The target is a DUF1579 domain-containing protein from an Acidobacteriota bacterium. Its site consists of β-strands and adjoining loops, where methionines and aromatic side chains mingle with glycines and polar groups.

Target sequence: MNTAGGNDMKSRLFGTLVILVAAAASAQSADKLKDLQPFVGTWTCSGMAFASPMGPEHPTRATATAKWSLNKKWLEVHYTEMTNSKNPHPYDVVAYWGYDDESKKLIAGTFDNMGGYATQDSPGWDGDKLVFSGPSHGGGMTMQGRDVFTRKGAKQFTHNFETPDKSGFWQKTDEEICRR

Starting binder: NVPDPISREMFQYMTYLQMKIDEYEARKANGEDDDGEDDEEEKEFVKQARKDLKKFKKMAKEYNEALAQ

Folding the sequences together gives this model.
Amino acid sequence: MNTAGGNDMKSRLFGTLVILVAAAASAQSADKLKDLQPFVGTWTCSGMAFASPMGPEHPTRATATAKWSLNKKWLEVHYTEMTNSKNPHPYDVVAYWGYDDESKKLIAGTFDNMGGYATQDSPGWDGDKLVFSGPSHGGGMTMQGRDVFTRKGAKQFTHNFETPDKSGFWQKTDEEICRR
Amino acid sequence: NVPDPISREMFQYMTYLQMKIDEYEARKANGEDDDGEDDEEEKEFVKQARKDLKKFKKMAKEYNEALAQ
């Protein structure tokens, strides 16, 4: 009876498989954070805030700047609205987009000049769309929502903020095109 | 009676109004000076801000309750 050779082969094969799986997972997580590179730069954004109980729809304009920060672990995005007669309270928002190795998701924290903040996550790019979802907080209130970015080539993307309606369908509340 | 979705701009404005009310109340609680005409304009702004915020908070509450169903 010869049983010694079989045990050695099974043990070595198992160890090799485990190593390959770990390497593949690590490469995938690095790619997700690096996949934010297309946002780097300075963008001019123009769009429309849709009608709401606050008032009728109106045009919007903003500048967005994105750069790698904190040892390239976070993409710092700074979005500044322009003042006009129909938007007298322009928002100034800083966000940090990163990657969480445990959940394997992109994550975001946002902080604005009204004292509001948001925490969001994203599964990453799905085709040309990148969606960050999560709660926004401010004034003792919480709102669920998502930011949908759609890539339109190397120098353009669109962005919408969406909230669910009563039936659970996502509804756009604004739309903008950002160009560099 | 289906409430409209809360827009980001509406939520940001509600946050702004609460900030302005809090700042006003903090100044008054600290006994900081009033300049007559400017104080009257600020009082009227805050009065209107409280009305608007109450209305928007009611809409947001109804919206959140509808989502929970």

The 69-residue minibinder meets this site with an N-terminal loop and two helices. Each trial swaps binder residues in the best design so far, initially the starting one. All structures and outcomes here are computational predictions, judged at the interface rather than measured.

## Trial 1: Phe11 and Lys57

With F11N and K57M, predicted binding is reduced. Phe11, in the first helix, lies against the target's Ser136 to Gly138 and Met141 to Met143, while Lys57, in the second, touches Met141. The variant cannot be placed reliably, but a small polar asparagine would plausibly cover this patch poorly.

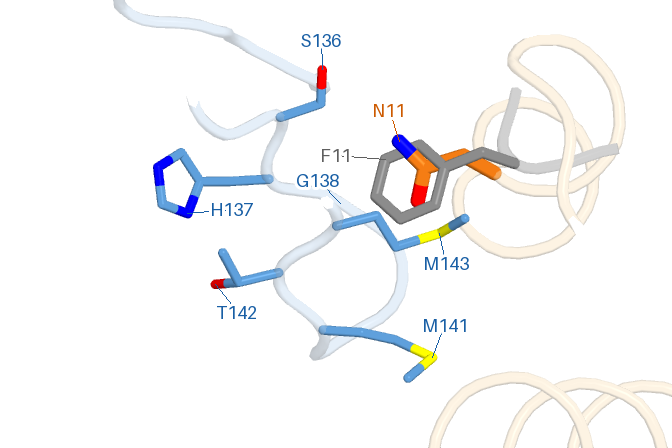
F11N beside target Ser136 to Gly138 and Met141 to Met143, with the old side chain gray, the new one orange and target residues blue. In every panel, a dashed line is a polar contact in that particular model; the description keeps to bonds found in a majority of the models.

## Trial 2: Glu9 and Phe11

The E9Y and F11Y variant ranks lower. Glu9, in the first helix, originally hydrogen-bonds to target His58 and rests on Met54. Losing its carboxylate or pushing a hydroxyl into Phe11's patch could each be costly, and the uncertain structure cannot distinguish them.

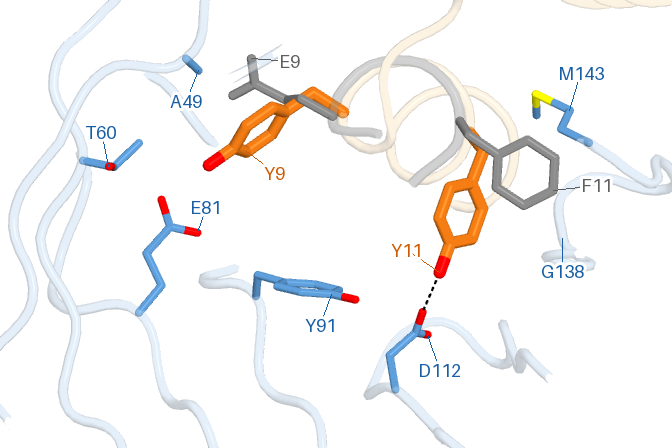
F11Y and E9Y with target residues including Glu81, Tyr91, Gly138 and Met143.

## Trial 3: Phe11 and Asn64

Combining F11M with N64D is predicted to destabilize the complex greatly. No dependable binding mode emerges. Asn64, in the second helix, only grazes target Thr142, so suspicion falls on position 11, where methionine is hydrophobic but lacks a broad, rigid face.

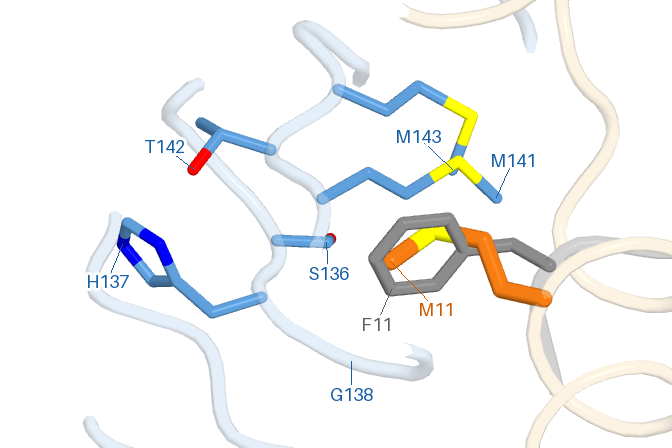
F11M among target Ser136 to Gly138 and Met141 to Met143.

## Trial 4: Tyr13 and Asn64

Y13I with N64D leaves predicted binding essentially unchanged, and neither is kept. In the first helix, Ile13 still covers target Met54 but loses Tyr13's backbone hydrogen bond with target Tyr91. Asp64 makes no lasting contact, and binder Leu53 reaches Met141. Tolerance of N64D here further implicates F11M in the previous trial.

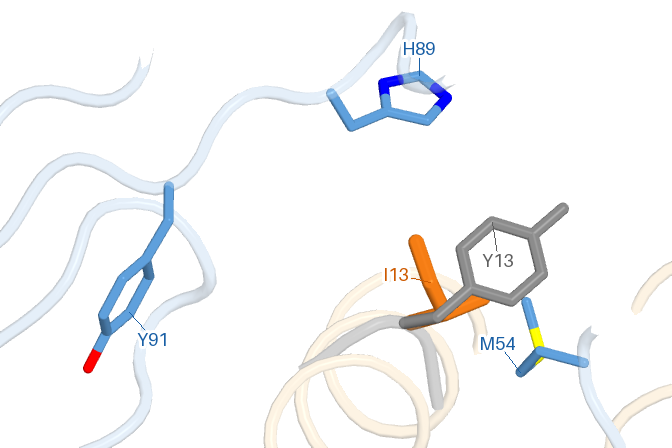
Y13I near target Met54, His89 and Tyr91.

## Trial 5: Gln12 and Lys57

The design carrying Q12M and K57R is inferior by the score. Gln12, in the first helix, lies against target Tyr91 and shares a backbone hydrogen bond with it. Methionine removes the side-chain amide, while arginine puts a bulkier cation near target Met141. The modelled arrangement is too uncertain to separate their effects.

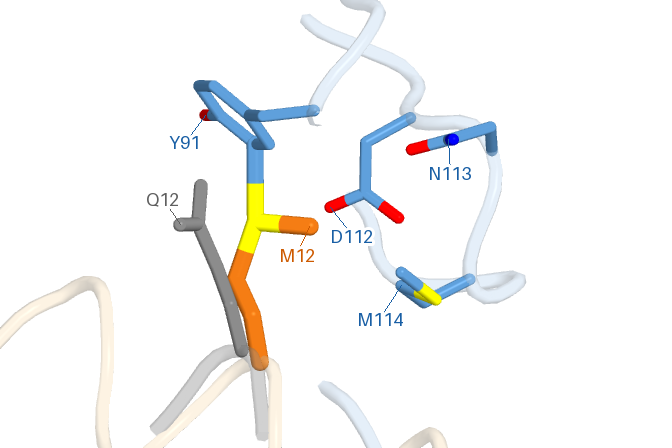
Q12M near target Tyr91, Asp112, Asn113 and Met114.

## Trial 6: Val2 and Ser7

V2S and S7T rank about level with the starting design, which stays. In the binder's loop, Thr7 retains target Thr173 and adds Ser52, while Ser2 largely lets go of Lys166. Binder Arg8 gains contact with Tyr91, but Pro5 leaves Gln171 and Tyr13 loses its hydrogen bond. The gains and losses apparently cancel.

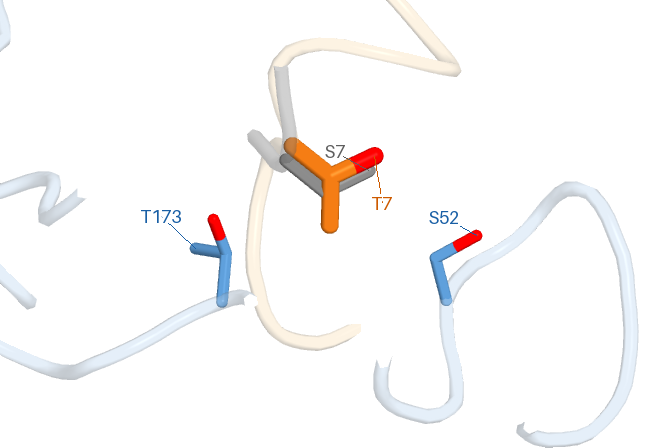
S7T beside target Ser52 and Thr173.

## Trial 7: Ile6 and Ala66

Predicted binding is reduced by I6T and A66L. Ile6 joins the loop to the target through nonpolar contact with Met143 and a backbone hydrogen bond to Thr163; Ala66, late in the second helix, touches Lys166. Threonine may be too polar beside the methionine, though no trustworthy structure supports this.

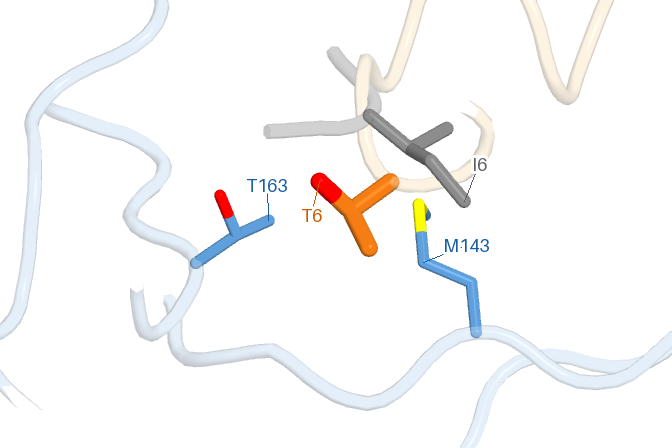
I6T beside target Met143 and Thr163.

## Trial 8: Ile6 and Ala60

I6L together with A60F improves predicted binding, giving a new best design so far. Ala60, in the second helix, has no consistent partner, whereas Phe60 spreads over target Met141, Thr142 and Met143. Leu6 keeps the bond to Thr163 but leaves Met143, and binder Tyr13 loses its bond to Tyr91. The added hydrophobic coverage probably outweighs these losses, although neither swap is tested alone.

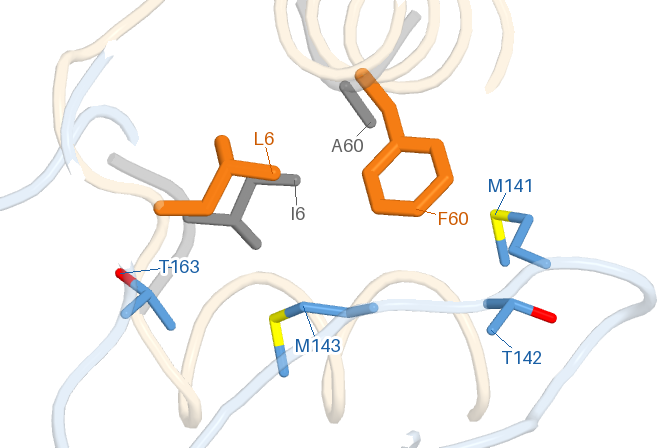
I6L and A60F with target Met141, Thr142, Met143 and Thr163.

## Trial 9: Arg8 and Glu9

R8V plus E9F is predicted to destabilize the complex. In the first helix, Val8 still touches target Phe161 but cannot form Arg8's salt bridge with Asp147. Phe9 rests on target Met54 and His58 without the glutamate's hydrogen bond. Nonpolar contact alone seems not to repay the loss of both polar links.

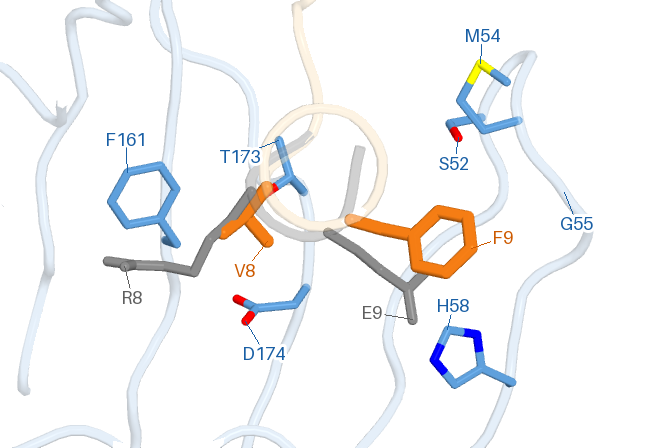
R8V and E9F with target residues including Met54, His58 and Phe161.

## Trial 10: Thr15 and Phe56

With T15L and F56A, the design ranks lower. Leu15, in the first helix, meets the same target Met114 and Gly138 as threonine, while Ala56, in the second, gives up a light touch on Pro53 and Met54. Binder Asn64 gains a hydrogen bond to Thr142, but Phe11 leaves Gly138 and Met59 leaves Pro53. Crowding at one position and lost support at the other are both plausible.

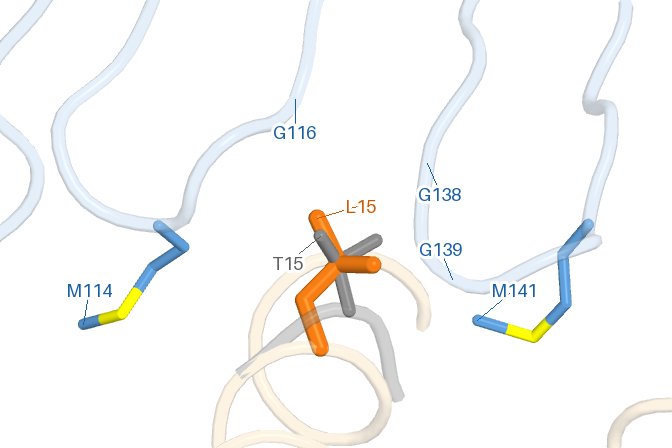
T15L near target Met114, Gly116, Gly138, Gly139 and Met141.

## Trial 11: Val2 and Tyr16

The V2Y and Y16V variant is far inferior by the score. Position 2 has no settled contact before or after. Tyr16, in the first helix, spans target His89 and Met114, but valine reaches only Met114. Despite new contacts elsewhere, binder Met19 also loses Met114 and Phe60 loses Met141. Removing the ring at 16 is the likelier cause.

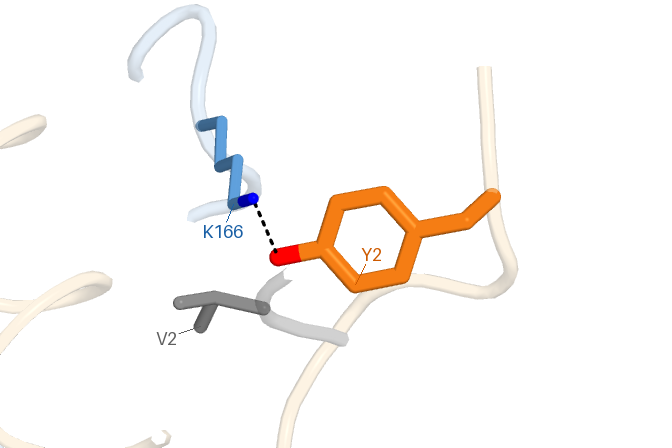
V2Y near target Lys166, with the old binder laid onto the new pose.

## Trial 12: Leu6 and Phe60

L6P and F60I are predicted to stabilize the complex, and both are carried forward. Pro6 regains target Met143 and keeps the backbone bond to Thr163. Ile60 covers only Met141, while binder Lys57 and Asn64 gain hydrogen bonds to the target backbone at Gly139 and Thr142, respectively. The smaller side chain may let the second helix settle more favorably.

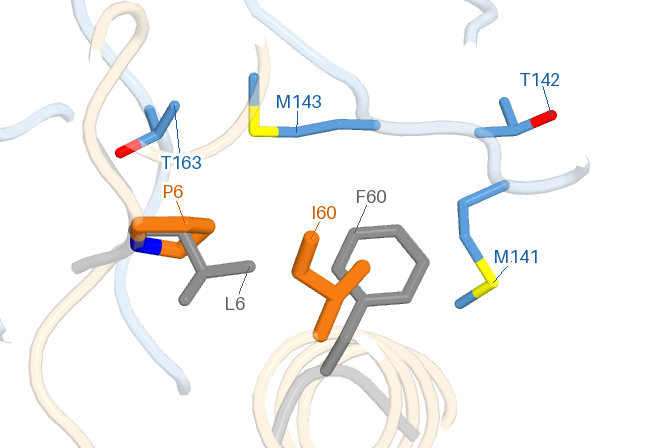
L6P and F60I with target Met141, Thr142, Met143 and Thr163.

## Trial 13: Asp4 and Pro6

After D4E and P6I, predicted binding is about the same, so the swaps are set aside. Neither acid at loop position 4 engages the target consistently, and Ile6 reproduces proline's contacts with target Met143 and Thr163. Some contacts shift elsewhere, but proline's rigidity appears dispensable.

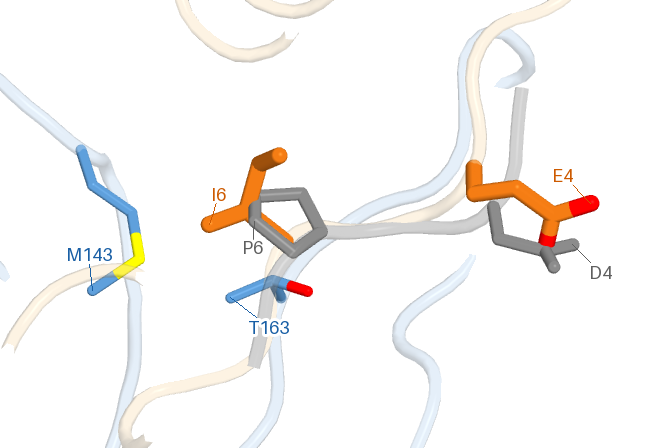
P6I and D4E with target Met143 and Thr163.

## Trial 14: Arg8 and Phe11

R8F with F11W scores about even with the best design so far, which is retained. Trp11 covers the same patch as phenylalanine. Phe8 forfeits the salt bridge to target Asp147 but keeps Phe161, adding Tyr91 and a backbone hydrogen bond to Thr173. Binder Met10 leaves Pro53, and Tyr16 loses its hydrogen bond to His89. The salt bridge thus seems replaceable when other contacts compensate.

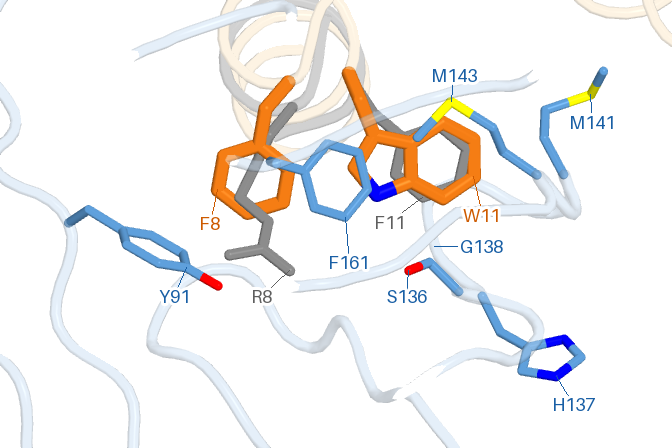
F11W and R8F with target residues including Tyr91, His137, Met141, Met143 and Phe161.

## Trial 15: Pro5 and Lys57

The design with P5V and K57Q ranks higher and becomes the best so far. In the loop, Val5 keeps target Asp165 and Gln171 and adds Thr163. Gln57 preserves lysine's contact with Met141 and its bond to the Gly139 backbone, without the charge. Binder Val2 moves from Lys166 to Ala51, and Met14 reaches Gly139. A closer loop fit may explain the gain, but either swap could contribute.

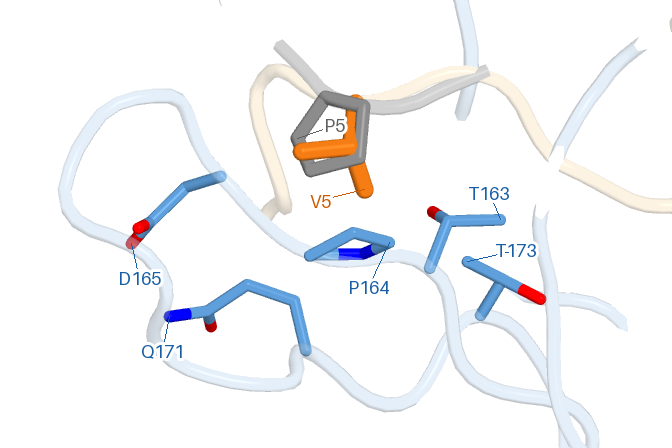
P5V among target Thr163, Pro164, Asp165, Gln171 and Thr173.

## Trial 16: Pro6 and Phe56

P6H and F56M sharply reduce predicted binding. His6 keeps proline's contacts, while Met56 only brushes target Met54, on which Phe56 rested. Binder Asp4 gains a salt bridge to Lys166, but Val2, Ser7 and Glu9 each lose packing. A polar ring may unsettle the loop, though the contacts do not fully explain so large a drop.

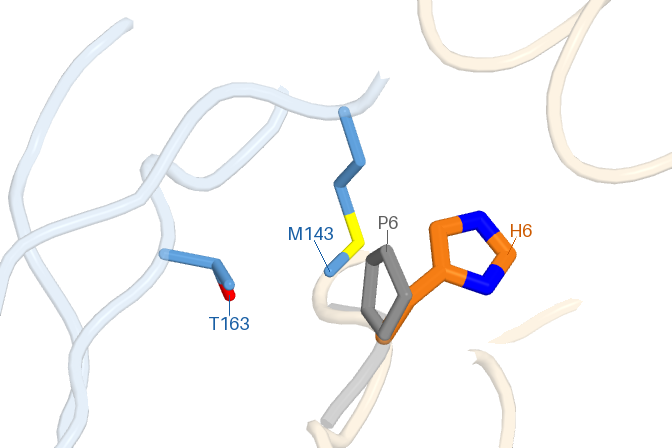
P6H beside target Met143 and Thr163.

## Trial 17: Glu9 and Gln12

With E9F and Q12S, the design ranks far lower. Its placement is unreliable, but phenylalanine cannot supply Glu9's hydrogen bond to target His58, and serine offers less surface to Tyr91 than Gln12. Every variant changing either position fares worse, always alongside a second swap.

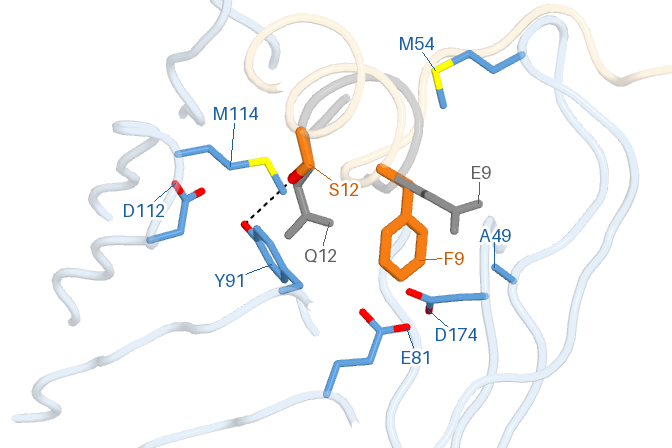
E9F and Q12S with target residues including Met54, Glu81, Tyr91 and Met114.

## Trial 18: Ala66 and Leu67

A66I and L67F give a design inferior by the score, and are dropped. At the end of the second helix, Ile66 meets target Lys166 more fully than alanine, and Phe67 adds Asp165 to leucine's contact with Pro164. The added contacts do not explain the decline, though hydrophobic bulk may suit these charged neighbors poorly.

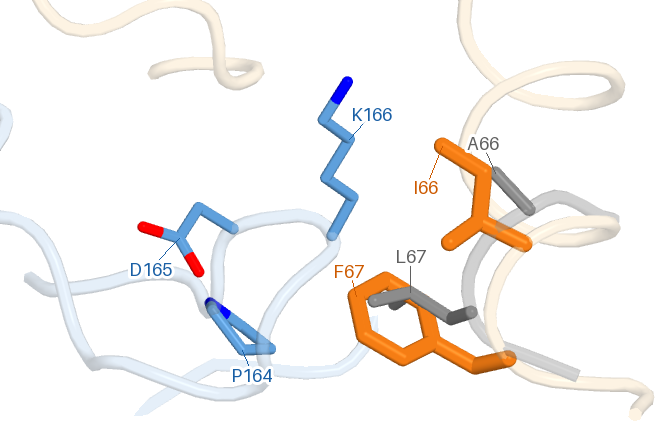
L67F and A66I beside target Pro164, Asp165 and Lys166.

## What the target wants

The best design overall comes from trial 15 and carries P5V, I6P, K57Q and A60I relative to the start. Its predicted binding is greatly improved, and its interface is modelled with confidence.

Final binder: NVPDVPSREMFQYMTYLQMKIDEYEARKANGEDDDGEDDEEEKEFVKQARKDLKKFQKMIKEYNEALAQ

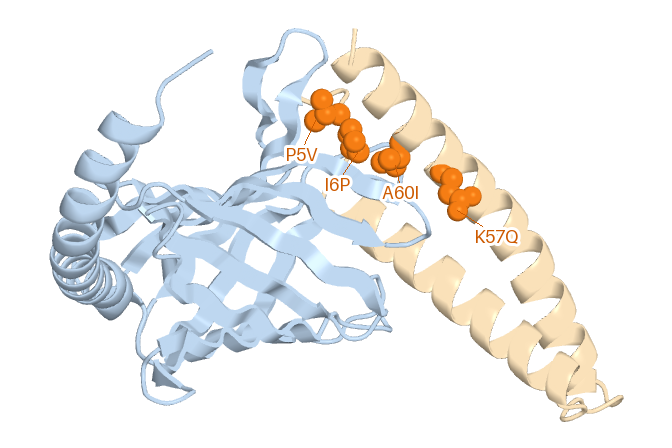
The final complex, with the target pale blue, the binder pale orange and side chains that differ from the start as orange spheres.

The predictions favor a first helix centered on phenylalanine, or perhaps tryptophan, at 11, covering the target between Ser136 and Met143. Around it, they favor Glu9 at target His58, Gln12 at Tyr91, and Tyr16 at His89 and Met114. Position 8 accepts arginine for target Asp147 or, alongside Trp11, phenylalanine.

In the loop, valine suits position 5, and proline or isoleucine places a compact nonpolar group at 6 beside target Met143. The second helix does best with Phe56 near target Met54, a hydrophobic residue such as Ile60 on Met141, and amides at 57 and 64 that hydrogen-bond to the target backbone.

Since the swaps come in pairs, the cautions are inferences: avoid nonaromatic residues or tyrosine at 11, polar residues at 6, aromatics at 9, replacing Gln12, shrinking Tyr16 or Phe56, and extra bulk at 66 and 67.